# Reshaping a minibinder against a Staphylococcaceae N-acetyltransferase

Our target was an N-acetyltransferase from Staphylococcaceae.

Target sequence: MSTLAIKYKDEFLGVVTAYWEDKKSRWIECGIVIYKSNEWEKGLGYRIFKEWIYYLFQETNANRIGISTWSGNIRMVKVAKKVGMIEEGRIRQGRFVRGSFYDAIRMGILREEWNNL

Starting minibinder: NPPTEEQLQEFFRQFAARGLTTKSSFKNKRLKLQVIRNGKVVGTADYDDKKKTAYLDFAAEVDDDELVLFFDFLLFMWRWIHS

Predicted starting complex, target first:
């Protein structure tokens, strides 16, 4: 399962995704898009993303699950840290969004780290 | 680890504790789930195994715990059809 979209209270709540960045390296890249909603801000996004990562580690041989995000997406950075991801890279001014430069951010979690949470 | 009947019955107990029942079907590479309370469908999932995509839709009366439970149930049923 590589994409799962969620509708709640007549609004699109969000989407979770996953793909092999490199299957030989046992590396999945995943994503979550959180639409503007109080439900996501109250921790539902964290709960959904946590279950998604659990599913990915349980159903694959992945050693690493990573995300790509950006410095203006404060919600995603916060959710990633809360599930136990670590910032592993930052490309200064790697994103140009609505007239402003932001950093591109890479975060990830290892299987061993997940198992010790 | 393959999904087990014991795990499936645990999902059913958790749904029942909230007055919920489920219906499921898998045919033509589509996994369809419903969650039902008082005879009303309050949540659905439609997973397309060809596209590897799912769409979940929840009524406003569904609380966050029930949403997460049904989300986890979809992931479990995905394991079931691939086991």
């Amino acid at each position: 399962m590589s994409t799962l979209a969620i509708k709640y209270k007549d609004e699109f709540l969000g989407v979770v995704t996953a793909y092999w960045e490199d299957k030989k390296s046992r590396w999945i890249e995943c994503g979550i898009v959180i639409y503007k909603s109080n439900e996501w801000e109250k921790g539902l996004g964290y709960r959904i993303f946590k279950e998604w990562i659990y599913y990915l580690f349980q159903e694959t041989n992945a050693n690493r699950i990573g995300i790509s995000t950006w410095s203006g997406n404060i919600r995603m950075v916060k959710v990633a840290k809360k599930v136990g991801m670590i910032e592993e890279g930052r490309i200064r001014q790697g994103r140009f969004v609505r007239g402003s430069f932001y950093d591109a951010i890479r975060m990830g979690i290892l299987r061993e780290e997940w198992n010790n949470l | 680890n393959p999904p087990t009947e014991e795990q499936l019955q645990e999902f059913f107990r958790q749904f029942a504790a909230r007055g919920l029942t489920t219906k499921s079907s898998f045919k033509n590479k589509r996994l369809k789930l419903q969650v039902i309370r008082n005879g009303k469908v309050v949540g659905t999932a439609d997973y397309d195994d060809k596209k590897k995509t799912a769409y979940l839709d929840f009524a406003a009366e569904v609380d966050d715990d029930e949403l997460v439970l049904f989300f986890d149930f979809l992931l479990f049923m995905w394991r079931w059809i691939h086991s």

All the structures here were predicted by computer, and every outcome was calculated from their interfaces rather than measured.

## The binding helix and the paired strand

Let's begin with L67D/W78E, on the binder's second helix. L67 rested against target Y8, L44 and I48, and W78 against target M1, Y55 and E59. This variant was predicted to bind far worse than the start, and it could not be placed reliably on the target. Putting charges into largely hydrophobic contacts was probably costly, though we cannot divide the blame between them.

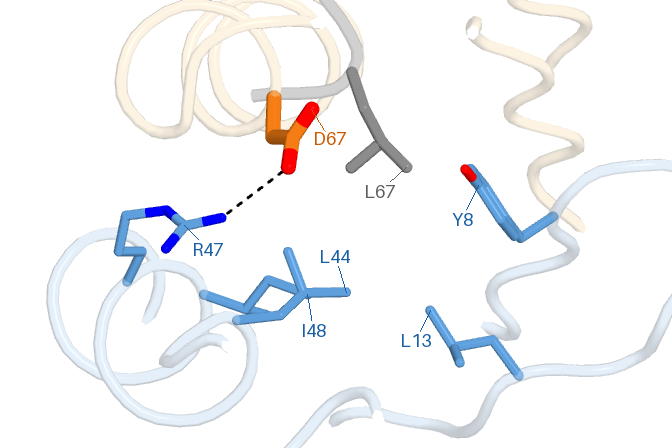
L67D near target Y8, L44 and I48, with the old side chain in gray, the new one in orange and target residues in blue. The close-ups each come from a single predicted structure, whose polar contacts are dashed; the discussion ignores those that don't recur across predictions.

Y55L changed the binder strand that paired with the target, where the tyrosine touched target K7 and F12. The modelled interface improved, and this became the running best. Leucine kept K7 and exchanged F12 for target A5, so a compact side chain may have sat more comfortably across the paired strands.

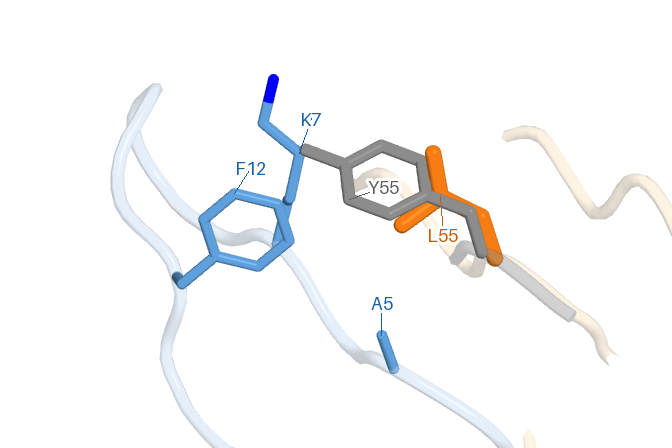
Y55L beside target A5, K7 and F12.

Next door, L56I altered a leucine that touched target L4 and I6 and made backbone hydrogen bonds to A5 and K7. The modelled interaction got much weaker. Isoleucine kept those bonds and I6 but lost L4, while binder K52 lost its hydrogen bonds to target S2. Branching next to the backbone may have disturbed the strand's fit.

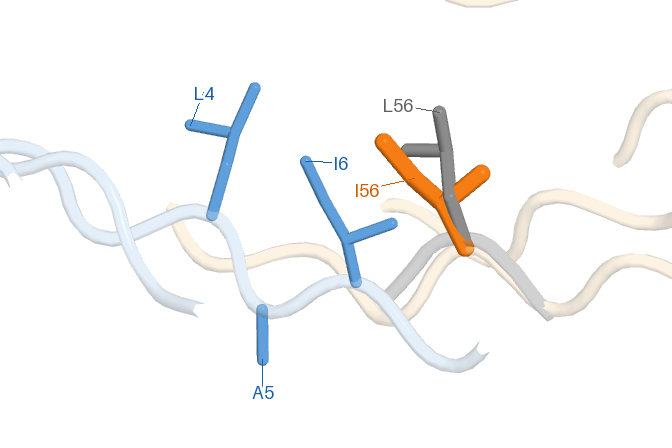
L56I with target L4, A5 and I6.

What about the same exchange on the helix? L75I replaced a leucine lying against target M1, W52 and Y55, and it underperformed in silico. Of those partners, isoleucine retained only Y55, suggesting that its shape reached less of this surface.

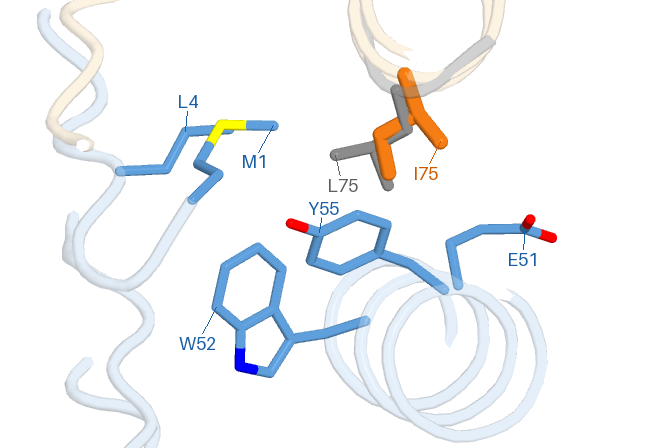
L75I facing target M1, W52 and Y55.

One turn along, W78I removed the large ring that met target M1, Y55 and E59. The modelled interaction got much stronger, and W78I joined Y55L in the running best. Isoleucine touched only target Y55, but binder R79 now reached that tyrosine too, and binder H82 gained a hydrogen bond to target E59. Less bulk probably let the end of the helix settle against the target.

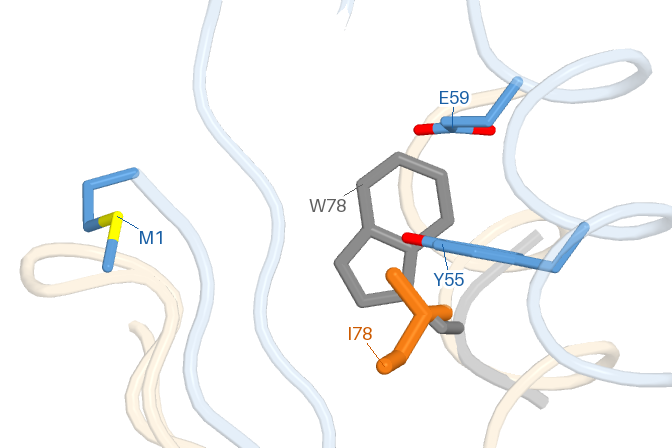
W78I amid target M1, Y55 and E59.

## The connecting loop and its flanks

V62I lay in the loop between the binder's strand and helix, where valine made a backbone hydrogen bond to target Y8. Predicted binding was about the same, so valine stayed. The bond survived, and there was apparently room for the extra carbon.

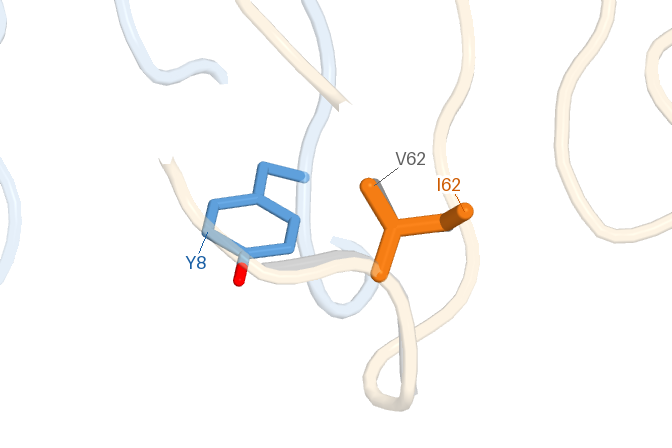
V62I next to target Y8.

F71L/I78L changed two helix residues: F71, which touched target I6, V16, I48 and E51, and I78, which touched target Y55. The modelled interface deteriorated. L71 reached only target L4 and I48, while L78 added target M1. Losing the ring's broad coverage is a plausible cause, but neither substitution was tested alone.

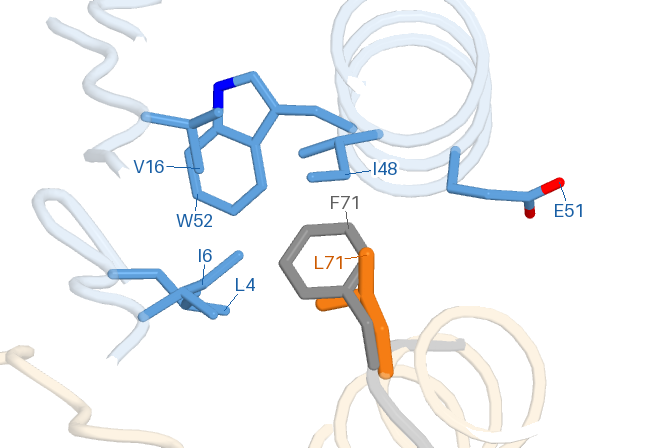
F71L among target L4, I6, V16, I48 and E51.

In V35L/K52R, the valine had no consistent target partner, while the lysine touched target S2 and paired with the backbone of T3. The modelled interaction hardly changed, and the pair was not kept. L35 still had no regular partner, and R52 added a contact with target M1 to no evident benefit.

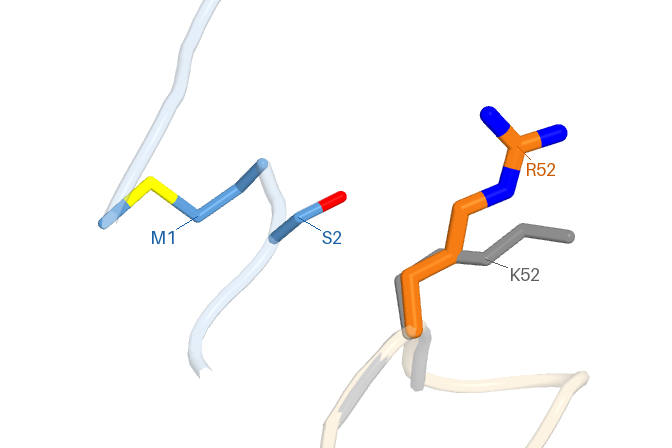
K52R beside target M1 and S2.

L56R put a charge in place of the leucine that touched target I6 and bonded to the backbone of A5 and K7. It was predicted to bind far worse. The bond to A5 disappeared, as did binder L55's contacts with target A5 and K7. A long, charged side chain probably fitted poorly in this hydrophobic spot and loosened the pairing.

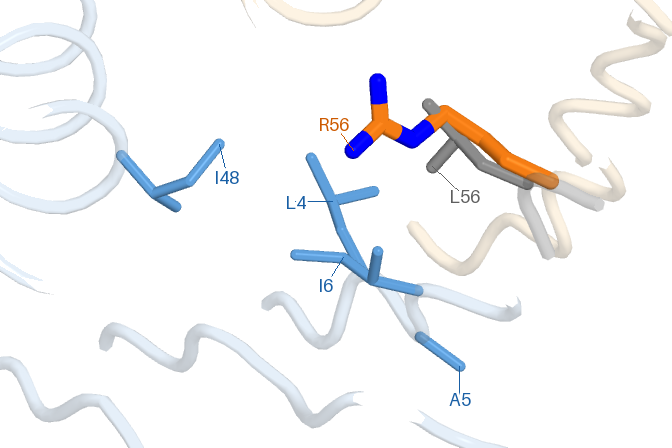
L56R near target L4, A5, I6 and I48.

Back in the loop, V62L replaced the valine whose backbone bonded to target Y8. The modelled interface deteriorated sharply. Leucine lost the bond and only grazed Y8. Notice that valine and isoleucine both branch at the beta carbon and leucine does not; that branch may have held the loop in position.

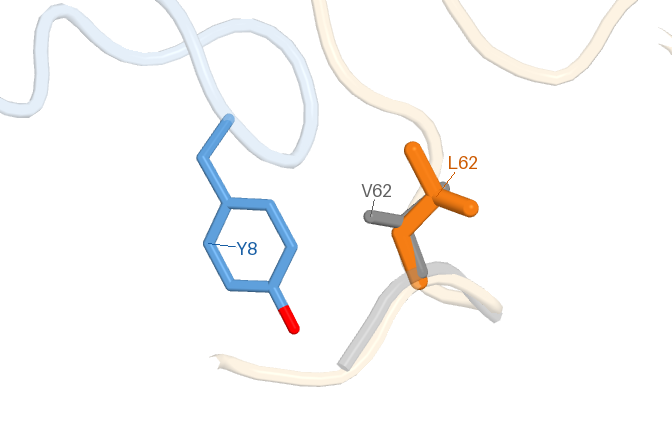
V62L alongside target Y8.

## Along the helix and across the strand

I78Y placed an aromatic ring where isoleucine met target Y55. This variant underperformed by a wide margin in silico. Tyrosine kept that contact, touched target M1 and even hydrogen-bonded to its backbone, but binder H82 lost target E59 and binder R79 lost target Q58. As with tryptophan, a bulky ring seemed to gain contacts at its neighbours' expense.

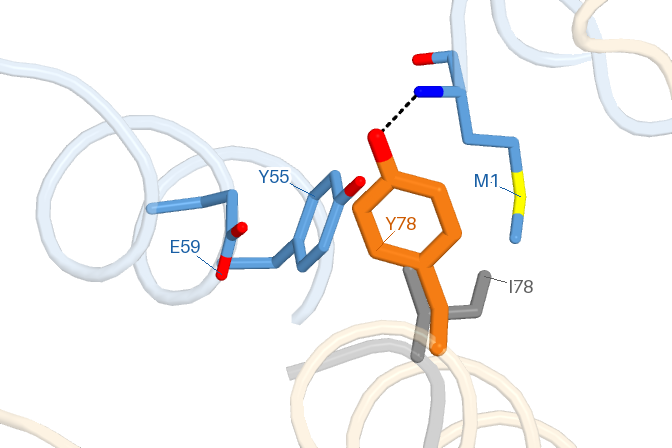
I78Y with target M1, Y55 and E59.

K51L/D57W changed a loop lysine that brushed target M1 and a strand aspartate that lay against target K7. The modelled interaction became much weaker. L51 remained marginal, and W57 scarcely reached K7. An acidic side chain may have suited that lysine, although the two had formed no salt bridge and K51L could also have contributed.

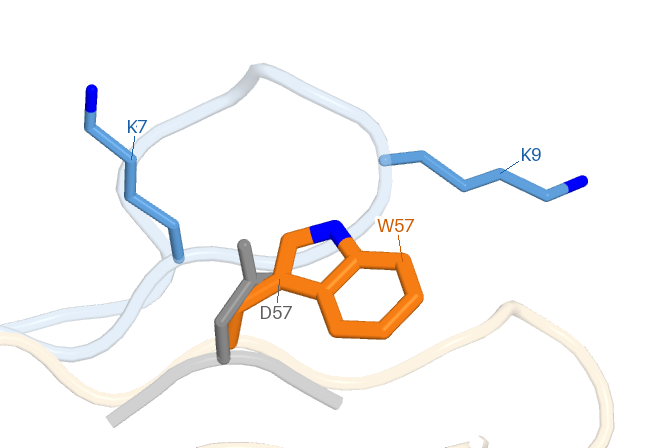
D57W near target K7 and K9.

Now take L75W, which enlarged the residue facing target W52 and Y55. It was predicted to bind much worse. Tryptophan kept both partners and added target L4, but binder F71 lost target V16 and binder I78 lost target Y55. The ring probably wedged the helix out of its preferred position.

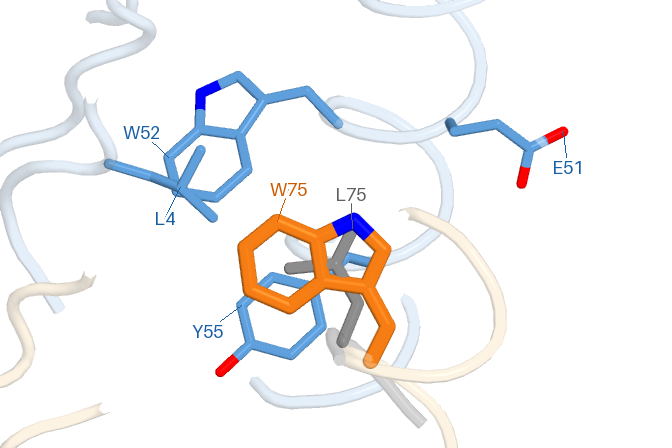
L75W against target L4, W52 and Y55.

D57S/L75I altered both the aspartate beside target K7 and the leucine on target W52 and Y55. The modelled interface deteriorated greatly. Serine hardly met K7, and isoleucine touched target E51 and Y55 but again lost W52. L75I alone had cost less on an earlier design, which hints that removing the aspartate added to the damage.

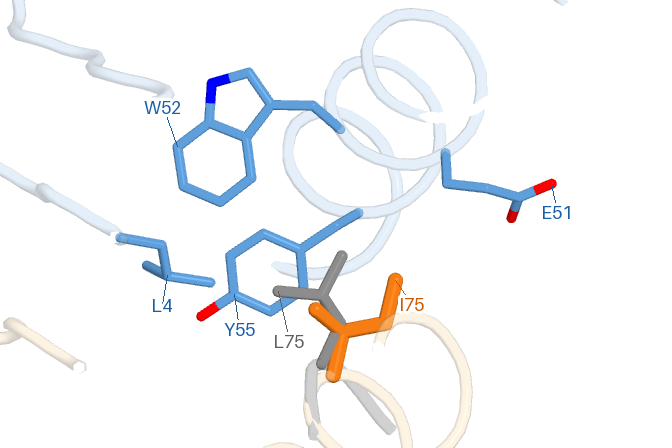
L75I beside target E51, W52 and Y55.

In V68P/F71L, the valine had leaned on target R47, and the phenylalanine on target I6, V16, I48 and E51. Predicted binding was far worse. Proline touched target L44 and R47, while L71 retained only I48. Proline can strain a helix and leucine covers less surface than a ring, so both may have mattered.

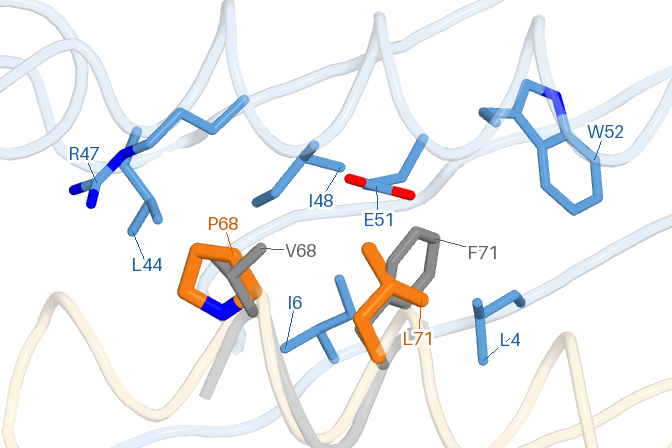
V68P/F71L with target I6, L44, R47, I48 and E51.

## The strand's entrance and the helix's early turns

K52I replaced the lysine that touched target S2 and paired with the backbone of T3. The modelled interaction got weaker. Isoleucine preserved both interactions, so the contacts do not explain this result.

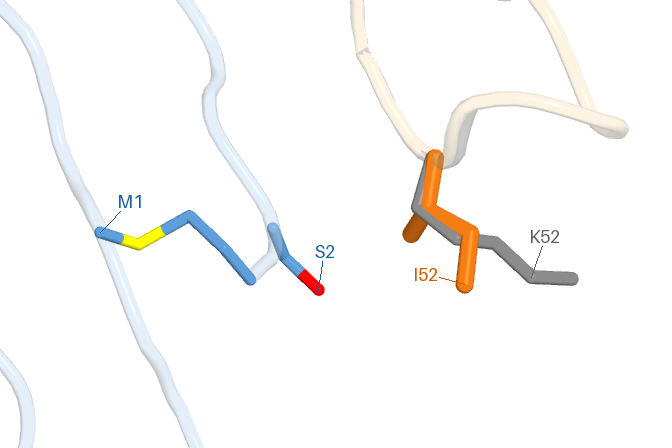
K52I next to target M1 and S2.

A54G/D72A trimmed two side chains. A54 made backbone hydrogen bonds to target T3 and A5, while D72 sat against target E51, acid facing acid. The variant outperformed the running best in silico and took its place. Glycine kept the backbone bonds, alanine still touched E51, and binder Y47 and L74 both gained target L4. Relief of charge repulsion is a likely contributor, and glycine may have allowed a closer fit, but we cannot separate the two.

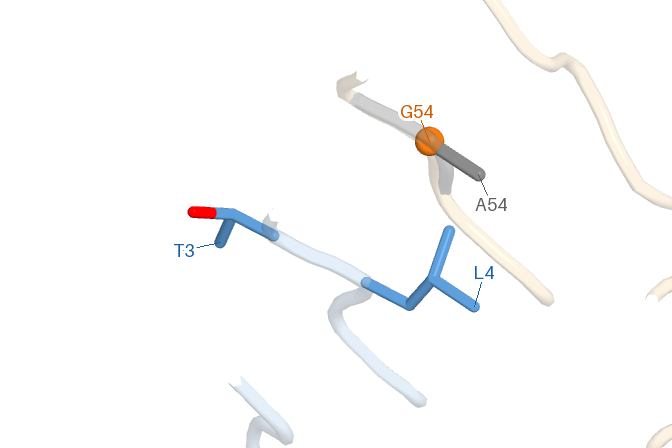
A54G opposite target T3 and L4.

E10D/L67I changed a first-helix glutamate with no lasting target contact and a leucine touching target Y8 and I48. It performed about equally in silico and was not carried forward. D10 remained uninvolved, and I67 lost I48, while binder A60 gained a backbone hydrogen bond to target Y8. Perhaps those effects cancelled.

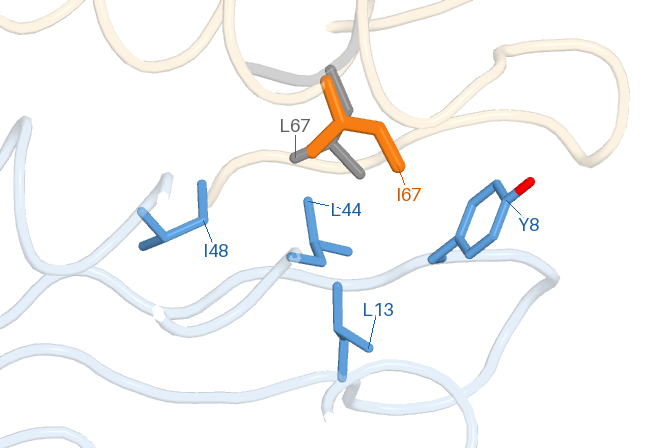
L67I near target Y8, L44 and I48.

D64P replaced an aspartate that touched target L44 and formed a salt bridge with K42, but also lay near the negative E39. The modelled interface was about as good as before, so aspartate stayed. Proline only skimmed target Y8, L44 and R47. Losing an attraction and a repulsion together may have balanced out, and the beginning of a helix often tolerates proline.

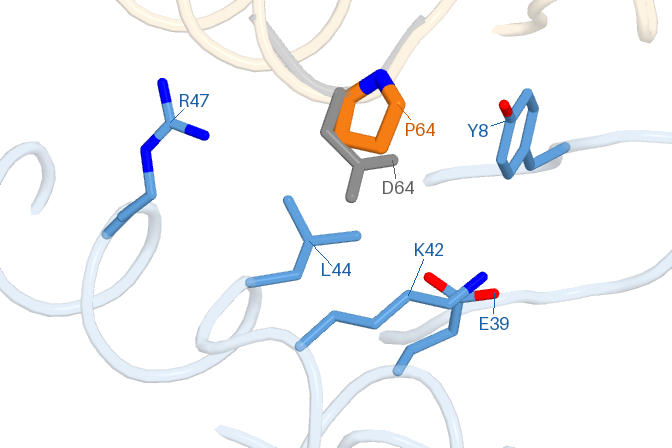
D64P among target Y8, E39, K42, L44 and R47.

## The whole interface

The best design overall carried A54G/Y55L/D72A/W78I. It was predicted to bind far better than the start, with a confidently modelled interface.

Final sequence: NPPTEEQLQEFFRQFAARGLTTKSSFKNKRLKLQVIRNGKVVGTADYDDKKKTGLLDFAAEVDDDELVLFFAFLLFMIRWIHS

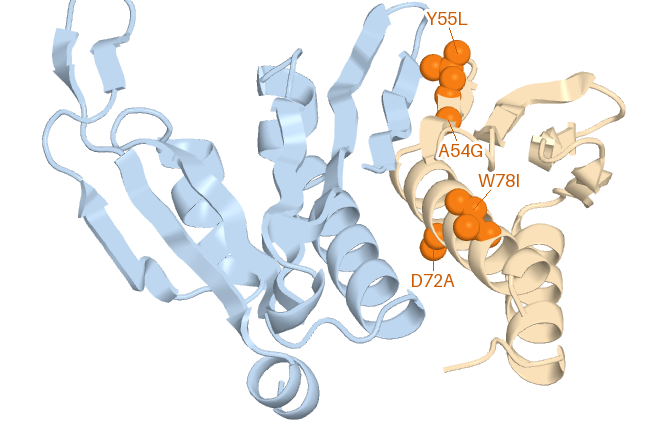
The final complex, with the target in pale blue, the binder in pale orange and the side chains that differ from the start as orange spheres.

So what did this target want? The predictions favored a binder strand whose backbone, at positions 52, 54, 56 and 58, paired with target T3 through K9, with F58 resting on target I6 and Y8. On that strand, they preferred lysine to isoleucine at 52, leucine to tyrosine at 55, and leucine to isoleucine or arginine at 56. Aspartate at 57 looked worth keeping beside target K7, though the evidence came only from double substitutions. In the binder's loop, position 62 favored beta-branched valine or isoleucine.

The binder's helix carried the rest, with hydrophobic L67 and F71 on the patch around target I48, D65 in a salt bridge with target R47, and leucine at 75 against target W52 and Y55. The predictions favored a compact isoleucine at 78, with binder R79 and H82 reaching target Y55, Q58 and E59. A small, neutral residue at 72, opposite target E51, did well together with glycine at 54.

They argued against charges in the hydrophobic contacts, isoleucine or tryptophan at 75, large rings at 78, and probably shrinking F71. The side chains they favored fitted their own site while leaving their neighbours in contact with the target.